User: What chemical problem does this site pose for a nanobody? The target is a DUF6445 family protein from Sphingomonas, possibly a single domain of it.

Target: MRHRRAMTPAVIVIDDFLADPHAFRAMALGLNYNIEGPYPGRNSAEHVRLDGLERLAGSFVHQPLKAPWPPESHGRFRLALASDDEPGRIHIDPNDWSGILYLSLPEHCRGGTEFYRHRPSGTDRVPRSVEELQAAGYDSYDALKQQVMERDTLDRAQWELTTTVPMRFNRLVLIQPHYWHTSGSGFGSDVHDGRLVYLMFFWRAAR

Starting nanobody: EVQLVESGGGLVQAGGSLRLSCVASGITIEDNVMAWYRQPPGNERDWVATIAGDLTFYADSVKGRFTVSRDNAKNTLYLQMNSLEPEDTATYYCWDQDNKIWGQGTLVTVSS

Predicted structure:
Amino acid sequence: MRHRRAMTPAVIVIDDFLADPHAFRAMALGLNYNIEGPYPGRNSAEHVRLDGLERLAGSFVHQPLKAPWPPESHGRFRLALASDDEPGRIHIDPNDWSGILYLSLPEHCRGGTEFYRHRPSGTDRVPRSVEELQAAGYDSYDALKQQVMERDTLDRAQWELTTTVPMRFNRLVLIQPHYWHTSGSGFGSDVHDGRLVYLMFFWRAAR
Amino acid sequence: EVQLVESGGGLVQAGGSLRLSCVASGITIEDNVMAWYRQPPGNERDWVATIAGDLTFYADSVKGRFTVSRDNAKNTLYLQMNSLEPEDTATYYCWDQDNKIWGQGTLVTVSS
């Protein structure tokens, strides 16, 4: 077999990420989950910043990272319940790295972060050059957007599950969000037993 | 009777400092998740800071200027507010998350 690629991994998993995850979770249980968006569940109204997070995440991915301003969803928590049971959209995001810190207790954890292959195009990630776009069978990014992102993301028959990173209490999952992915379904009845996560979004920073 | 009583609010010029206190009675706050919230005039109540165990968490708007702490011997939660700005003008509330109890609030007014 020819060793053609040294690939940056699509996902990096760090278990036991926080020294005191129960204190962080305890704080999260009291936040106001009232922000709706194009995702199952609700984000916290509050942003919580962890000191040194950009530098630490940068060390895991071996590149300098910066958080966005305005932060948007960066530093918010998300709660998704069984009542938020619509299937998560298979999608991509424009940032360079996303982080998901799982805060559901071990006895409630289920599902995880799912990665997919798009069956019609055979891609594991969105084409990011004209060459890749043409090889995937699209004449333009507008065609890709219309046919894949707007149409096929709602039809699970168009997608093949390739990898699931299981949910685990105090697990940080860092992903390259240009790979086709989704968060999985909500569960539980309230903040104590539901799907509870802390969200991070990073861009590459100048050295 | 269980109650949280805030004090230390008042009028201060921009750039000034205040320390708010929240004295708890009828409960012990040592092991509880305790927080400060504030309500600017005509606005909703916003999260300011939380203390849980030995860890503290802050809203972006106050990080580096405000410090939450507690004195377990006095059963008291504190908010040290430095470098105050007119946008910090609000009624400040102490909250015991575990018992779901609010204090009555103390008004802070920051003049330009």

Advisor: The binder must cover a largely nonpolar helical surface, formed by target A23, F24, A26, M27, L29 and G30, while accommodating charged loop residues such as D20, E46, R49 and D51. In the starting design, CDR2 and neighbouring loops meet the helix, while binder framework residues D60 and K63 form salt bridges with target R49 and D51, respectively. Numbering is sequential along each chain, not an antibody scheme.

All structures and binding changes here are computed, not measured. Each edit is made on the incumbent, the best design so far, and compared with it.

User: Binder Q97, in CDR3, hydrogen-bonds to the backbone of target A26 and rests against G30. What does Q97S do?

Advisor: It comes out far behind in the prediction, with no reliable binding pose. Serine is probably too short to reach that backbone.

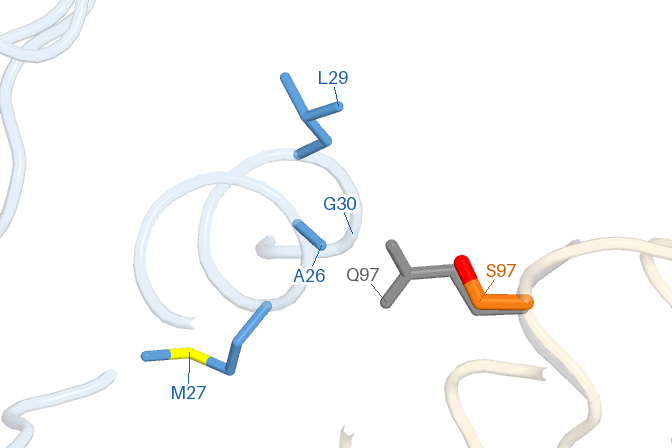
Q97S overlaid on the incumbent's pose near A26 and G30, with the old side chain gray, the new one orange and target residues blue. In every panel, a dashed line is a polar contact in that particular model; the text counts only contacts that most of the models share.

User: In CDR2, binder F57 lies against target F24, M27 and V48. How does F57L fare?

Advisor: Predicted binding is much weaker, and the binder's placement becomes uncertain. Leucine is hydrophobic too, but likely cannot cover this patch as a broad, flat ring does.

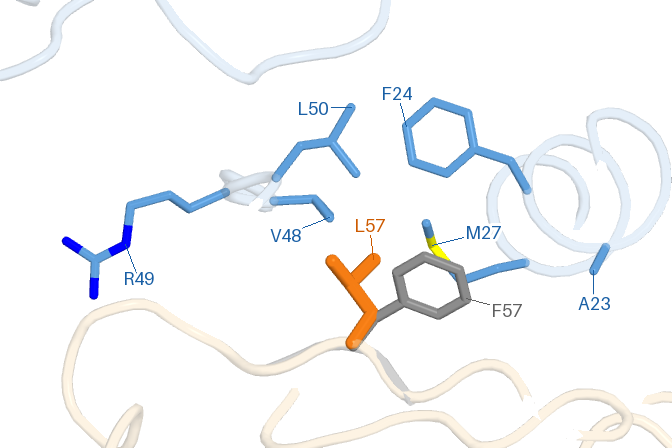
F57L overlaid on the incumbent's pose near target F24, M27 and V48.

User: Binder A59, also in CDR2, makes no consistent contact. What about A59D?

Advisor: Predicted binding is essentially unchanged, so the incumbent stays. The aspartate only grazes target H47, apparently too peripheral a contact to matter.

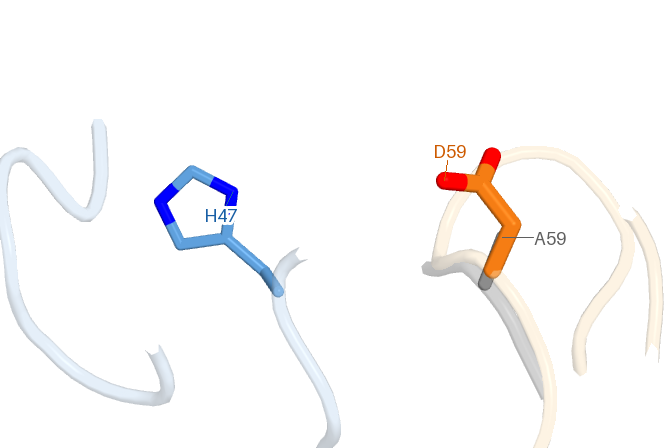
A59D beside target H47.

User: Binder V33, in CDR1, touches target A26. What happens with V33F?

Advisor: This is expected to reduce affinity sharply, and no dependable pose emerges. There may be no room for a ring so close to the helix.

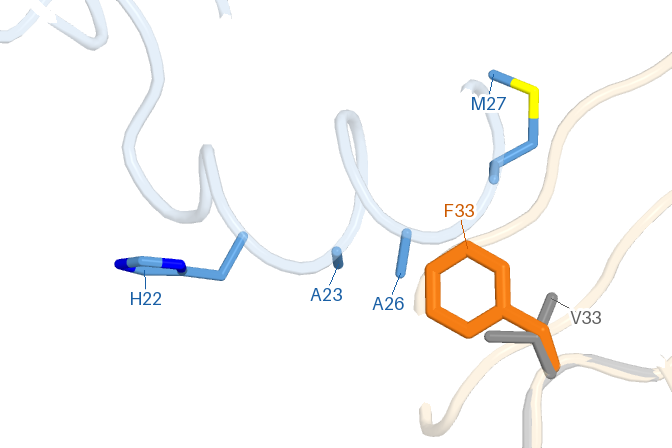
V33F overlaid on the incumbent's pose near target A23, A26 and M27.

User: Binder A52, in CDR2, sits against target A23. What does A52L do?

Advisor: The modelled interface deteriorates badly, leaving no trustworthy arrangement of the two proteins. Leucine plausibly projects too far for the gap.

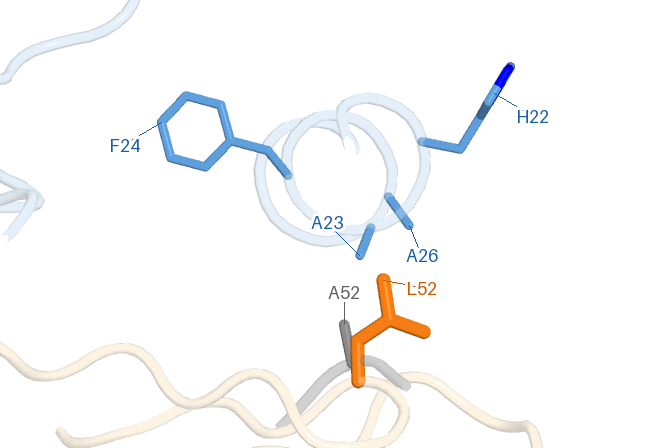
A52L overlaid on the incumbent's pose near target A23 and A26.

User: Binder L55, in CDR2, contacts target D20 and A23. How about L55E?

Advisor: It comes out ahead in the prediction and becomes the incumbent. Glutamate keeps both contacts, although its negative charge now lies near that of D20. Elsewhere, binder Y37 gains a hydrogen bond to the backbone of target G30, binder W47 picks up M27 and L31, and binder F57 loses V48. The local charges do not explain the gain, which may instead reflect a subtle reseating of the binder.

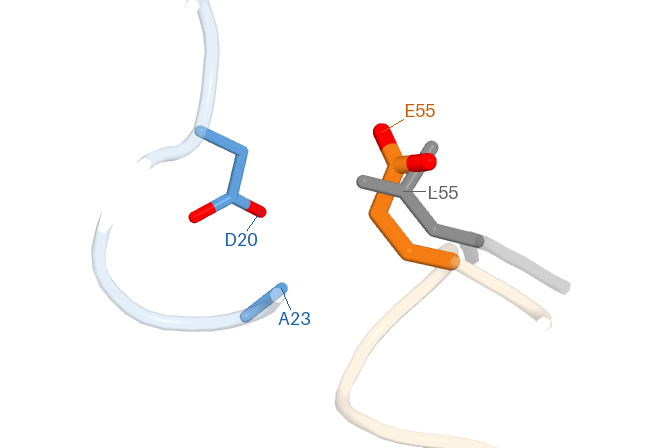
L55E beside target D20 and A23.

User: Binder F57 now covers target A23, F24 and M27. What does F57G do?

Advisor: It is expected to be a far weaker binder, and it finds no settled pose. Removing the side chain presumably leaves the nonpolar patch uncovered and may loosen CDR2.

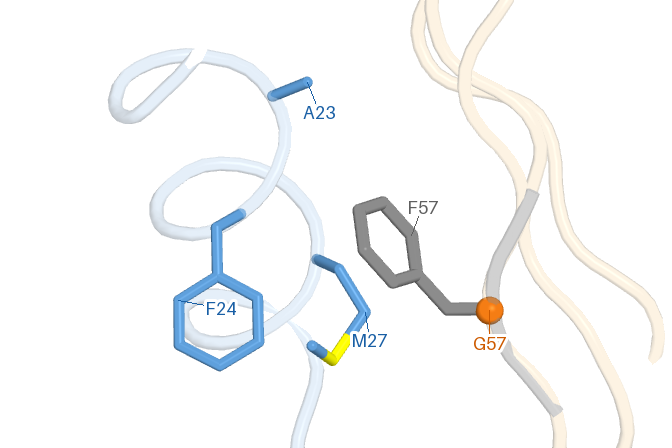
F57G overlaid on the incumbent's pose near target A23, F24 and M27.

User: Binder K100, in CDR3, has no persistent contact with the target. What about K100D?

Advisor: The modelled interface improves, so this edit joins L55E in the incumbent. Aspartate makes no lasting contact either, but binder W95 now meets target G30. The charge reversal might act indirectly through CDR3 shape or overall charge; the contacts do not settle the cause.

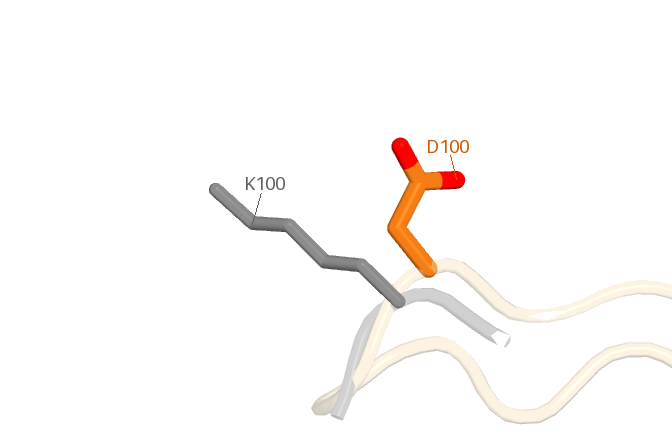
K100D, with no target residue near enough to be drawn.

User: Binder T50, in CDR2, rests on target M27. How does T50L fare?

Advisor: Predicted binding is far weaker, with no credible docking. Although leucine suits methionine chemically, it may crowd a space that the compact threonine already fills.

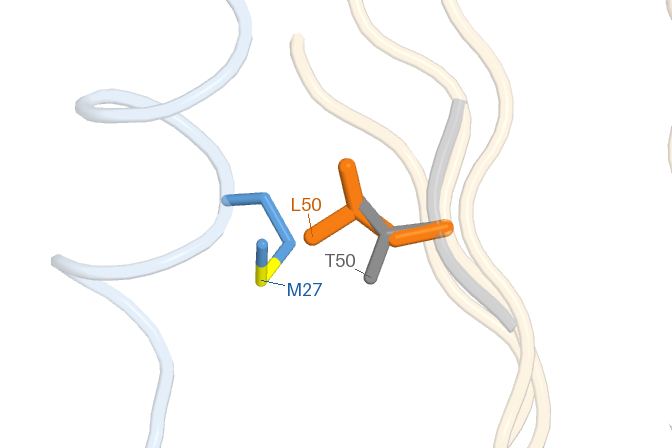
T50L overlaid on the incumbent's pose near target M27.

User: What happens with F57W, where the binder's phenyl ring meets target A23, F24 and M27?

Advisor: It comes out about level in the prediction and is not carried forward. Tryptophan keeps those contacts and reaches target V48, but binder W47 loses M27 and binder E55 loses D20. The larger ring seems to fit, with gains and losses roughly cancelling.

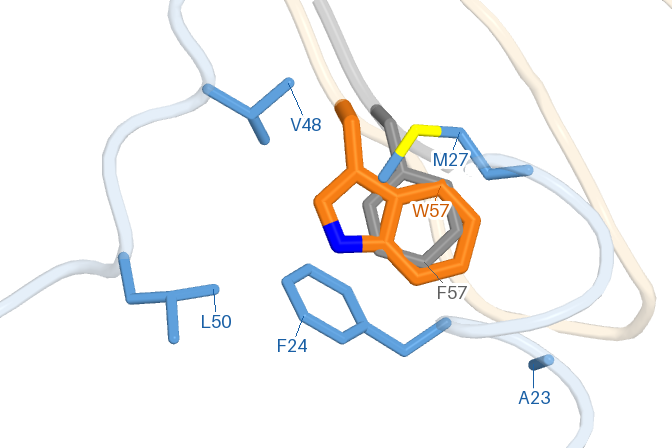
F57W beside target A23, F24, M27 and V48.

User: Binder Q97 still bonds to the target's A26 backbone and touches G30. What does Q97S do in this incumbent?

Advisor: The edit is expected to reduce affinity greatly. Serine holds no stable contact, and binder V33 settling against A26 does not compensate. This supports the inference that glutamine's reach matters.

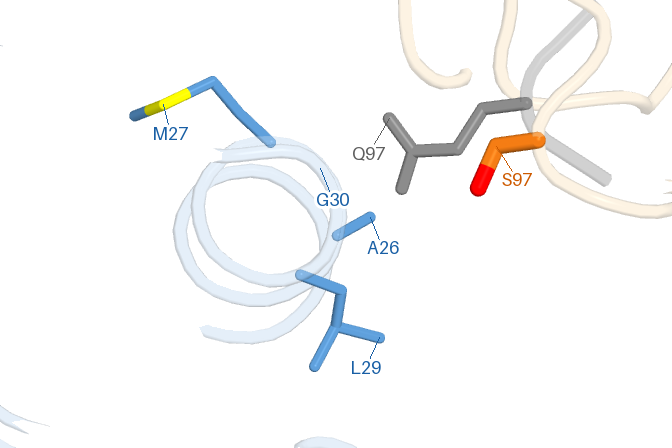
Q97S near target A26, M27, L29 and G30.

User: In the incumbent, binder V33 only brushes target A26. How does V33F fare here?

Advisor: It falls far behind in the prediction, without a well-defined pose. A light contact need not mean spare room, and phenylalanine is probably still too bulky.

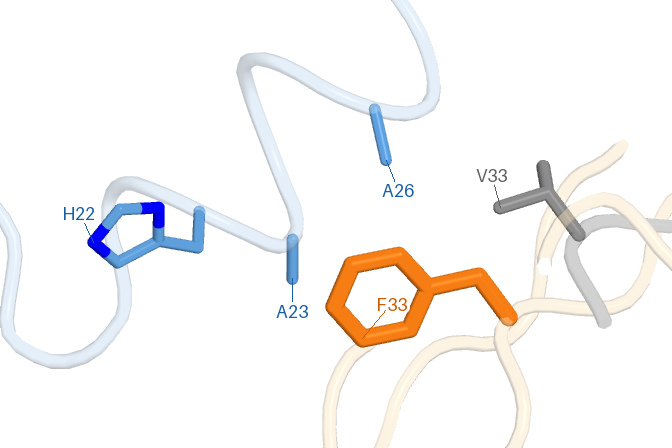
V33F near target H22, A23 and A26.

User: Binder A52 still touches target A23. What about A52G?

Advisor: The modelled interface deteriorates severely, and the binder has no clear resting place. Losing the methyl group likely removes useful packing, and glycine may make the loop too flexible.

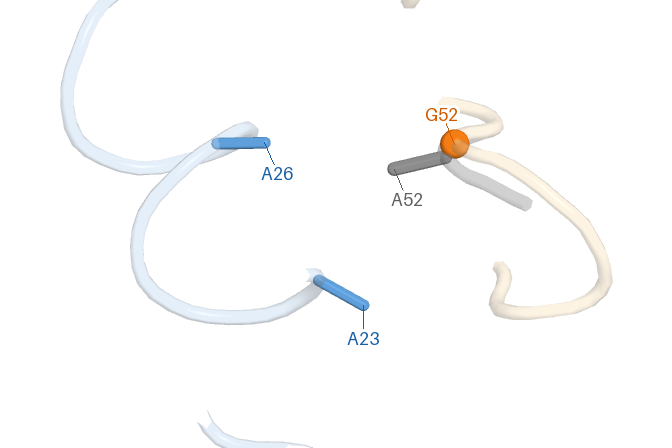
A52G overlaid on the incumbent's pose near target A23 and A26.

User: And A52V, at that same contact with target A23?

Advisor: This is expected to enhance affinity, and the incumbent now carries it alongside L55E and K100D. Valine keeps A23 and adds target A26. Its short, branched side chain appears to fill the space beside both alanines without leucine's extra length.

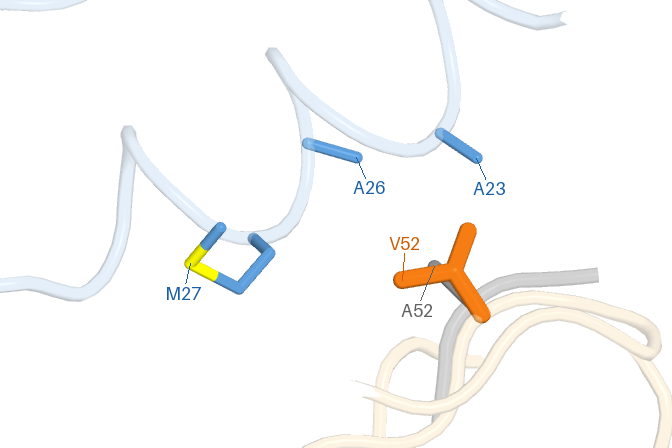
A52V beside target A23, A26 and M27.

User: With V52 in place, binder F57 still lies on target A23, F24 and M27. What does F57L do?

Advisor: It is expected to be a much weaker binder, again lacking a reliable pose. Extra packing at position 52 apparently cannot replace the ring.

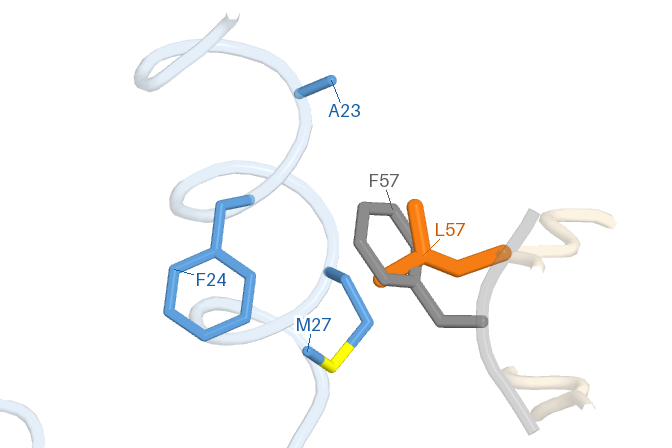
F57L near target A23, F24 and M27.

User: How about F57N, replacing the ring on those same target residues?

Advisor: Predicted binding is much weaker, and no convincing complex forms in the model. A small polar amide is probably a poor match for this greasy surface. Of the side chains tried here, only the aromatic ones hold the interface together.

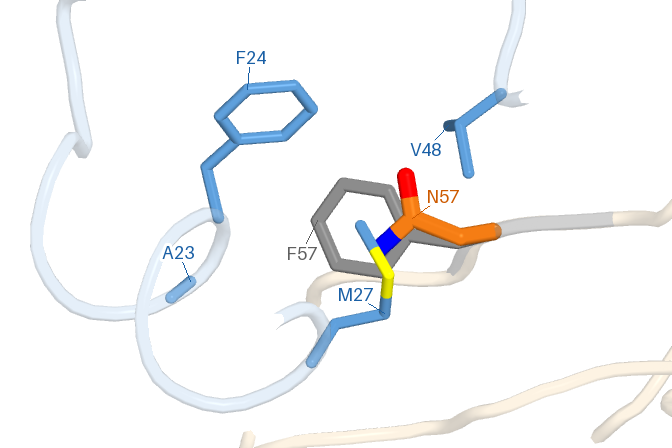
F57N overlaid on the incumbent's pose near target A23, F24, M27 and V48.

User: Binder V52 contacts target A23 and A26. What happens with V52L?

Advisor: It comes out far behind in the prediction, with its position on the target unresolved. The series suggests a narrow size window: glycine offers too little, alanine fits, valine fits better and leucine overfills it.

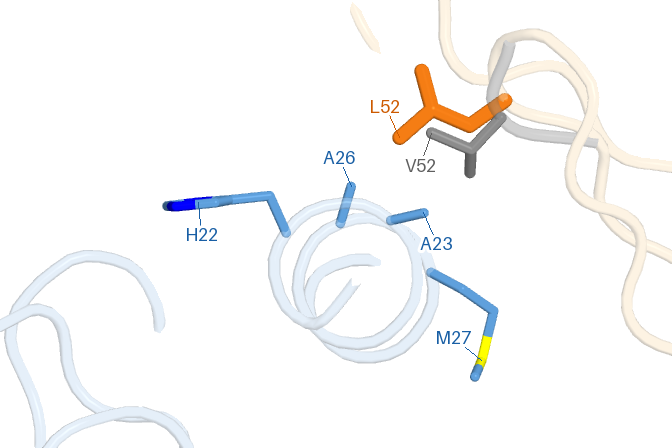
V52L overlaid on the incumbent's pose near target A23, A26 and M27.

User: Which design is best overall, and what does this target want from a binder?

Advisor: The best combines A52V, L55E and K100D. It is expected to be a much stronger binder than the starting design, and its interface is predicted with confidence.

Final nanobody: EVQLVESGGGLVQAGGSLRLSCVASGITIEDNVMAWYRQPPGNERDWVATIVGDETFYADSVKGRFTVSRDNAKNTLYLQMNSLEPEDTATYYCWDQDNDIWGQGTLVTVSS

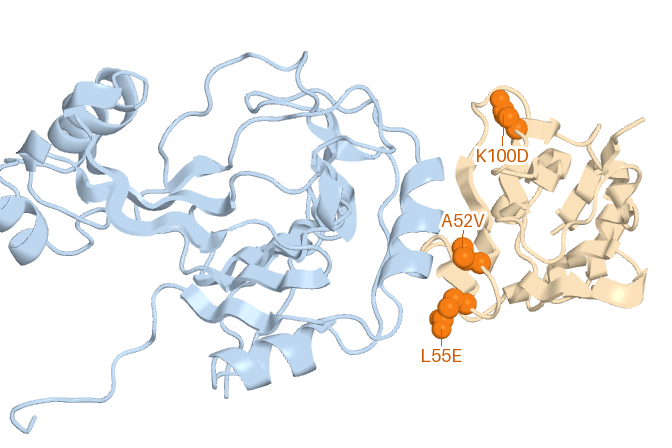
The final complex, with the target pale blue, the binder pale orange and side chains that differ from the start shown as orange spheres.

The predictions favor closely fitted nonpolar contacts along the target helix. Binder position 57 needs an aromatic ring, phenylalanine or tryptophan, over target A23, F24 and M27. Position 52 does best with valine against A23 and A26, threonine suits position 50 against M27, and glutamine at 97 reaches the A26 backbone.

Around that core, binder Y37 hydrogen-bonds to the backbone of target G30, binder W95 touches G30, and binder W47 covers M27, E46 and V48. Binder D60 and K63 keep their salt bridges to target R49 and D51. No edit tests these five binder residues, so their individual importance is unknown. Acidic side chains at binder 55 and 100 are favored, though neither forms a salt bridge with the target.

The predictions argue against crowding the helix with phenylalanine at 33 or leucine at 50 or 52, and against trimming its contacts with glycine at 52, serine at 97 or a nonaromatic side chain at 57.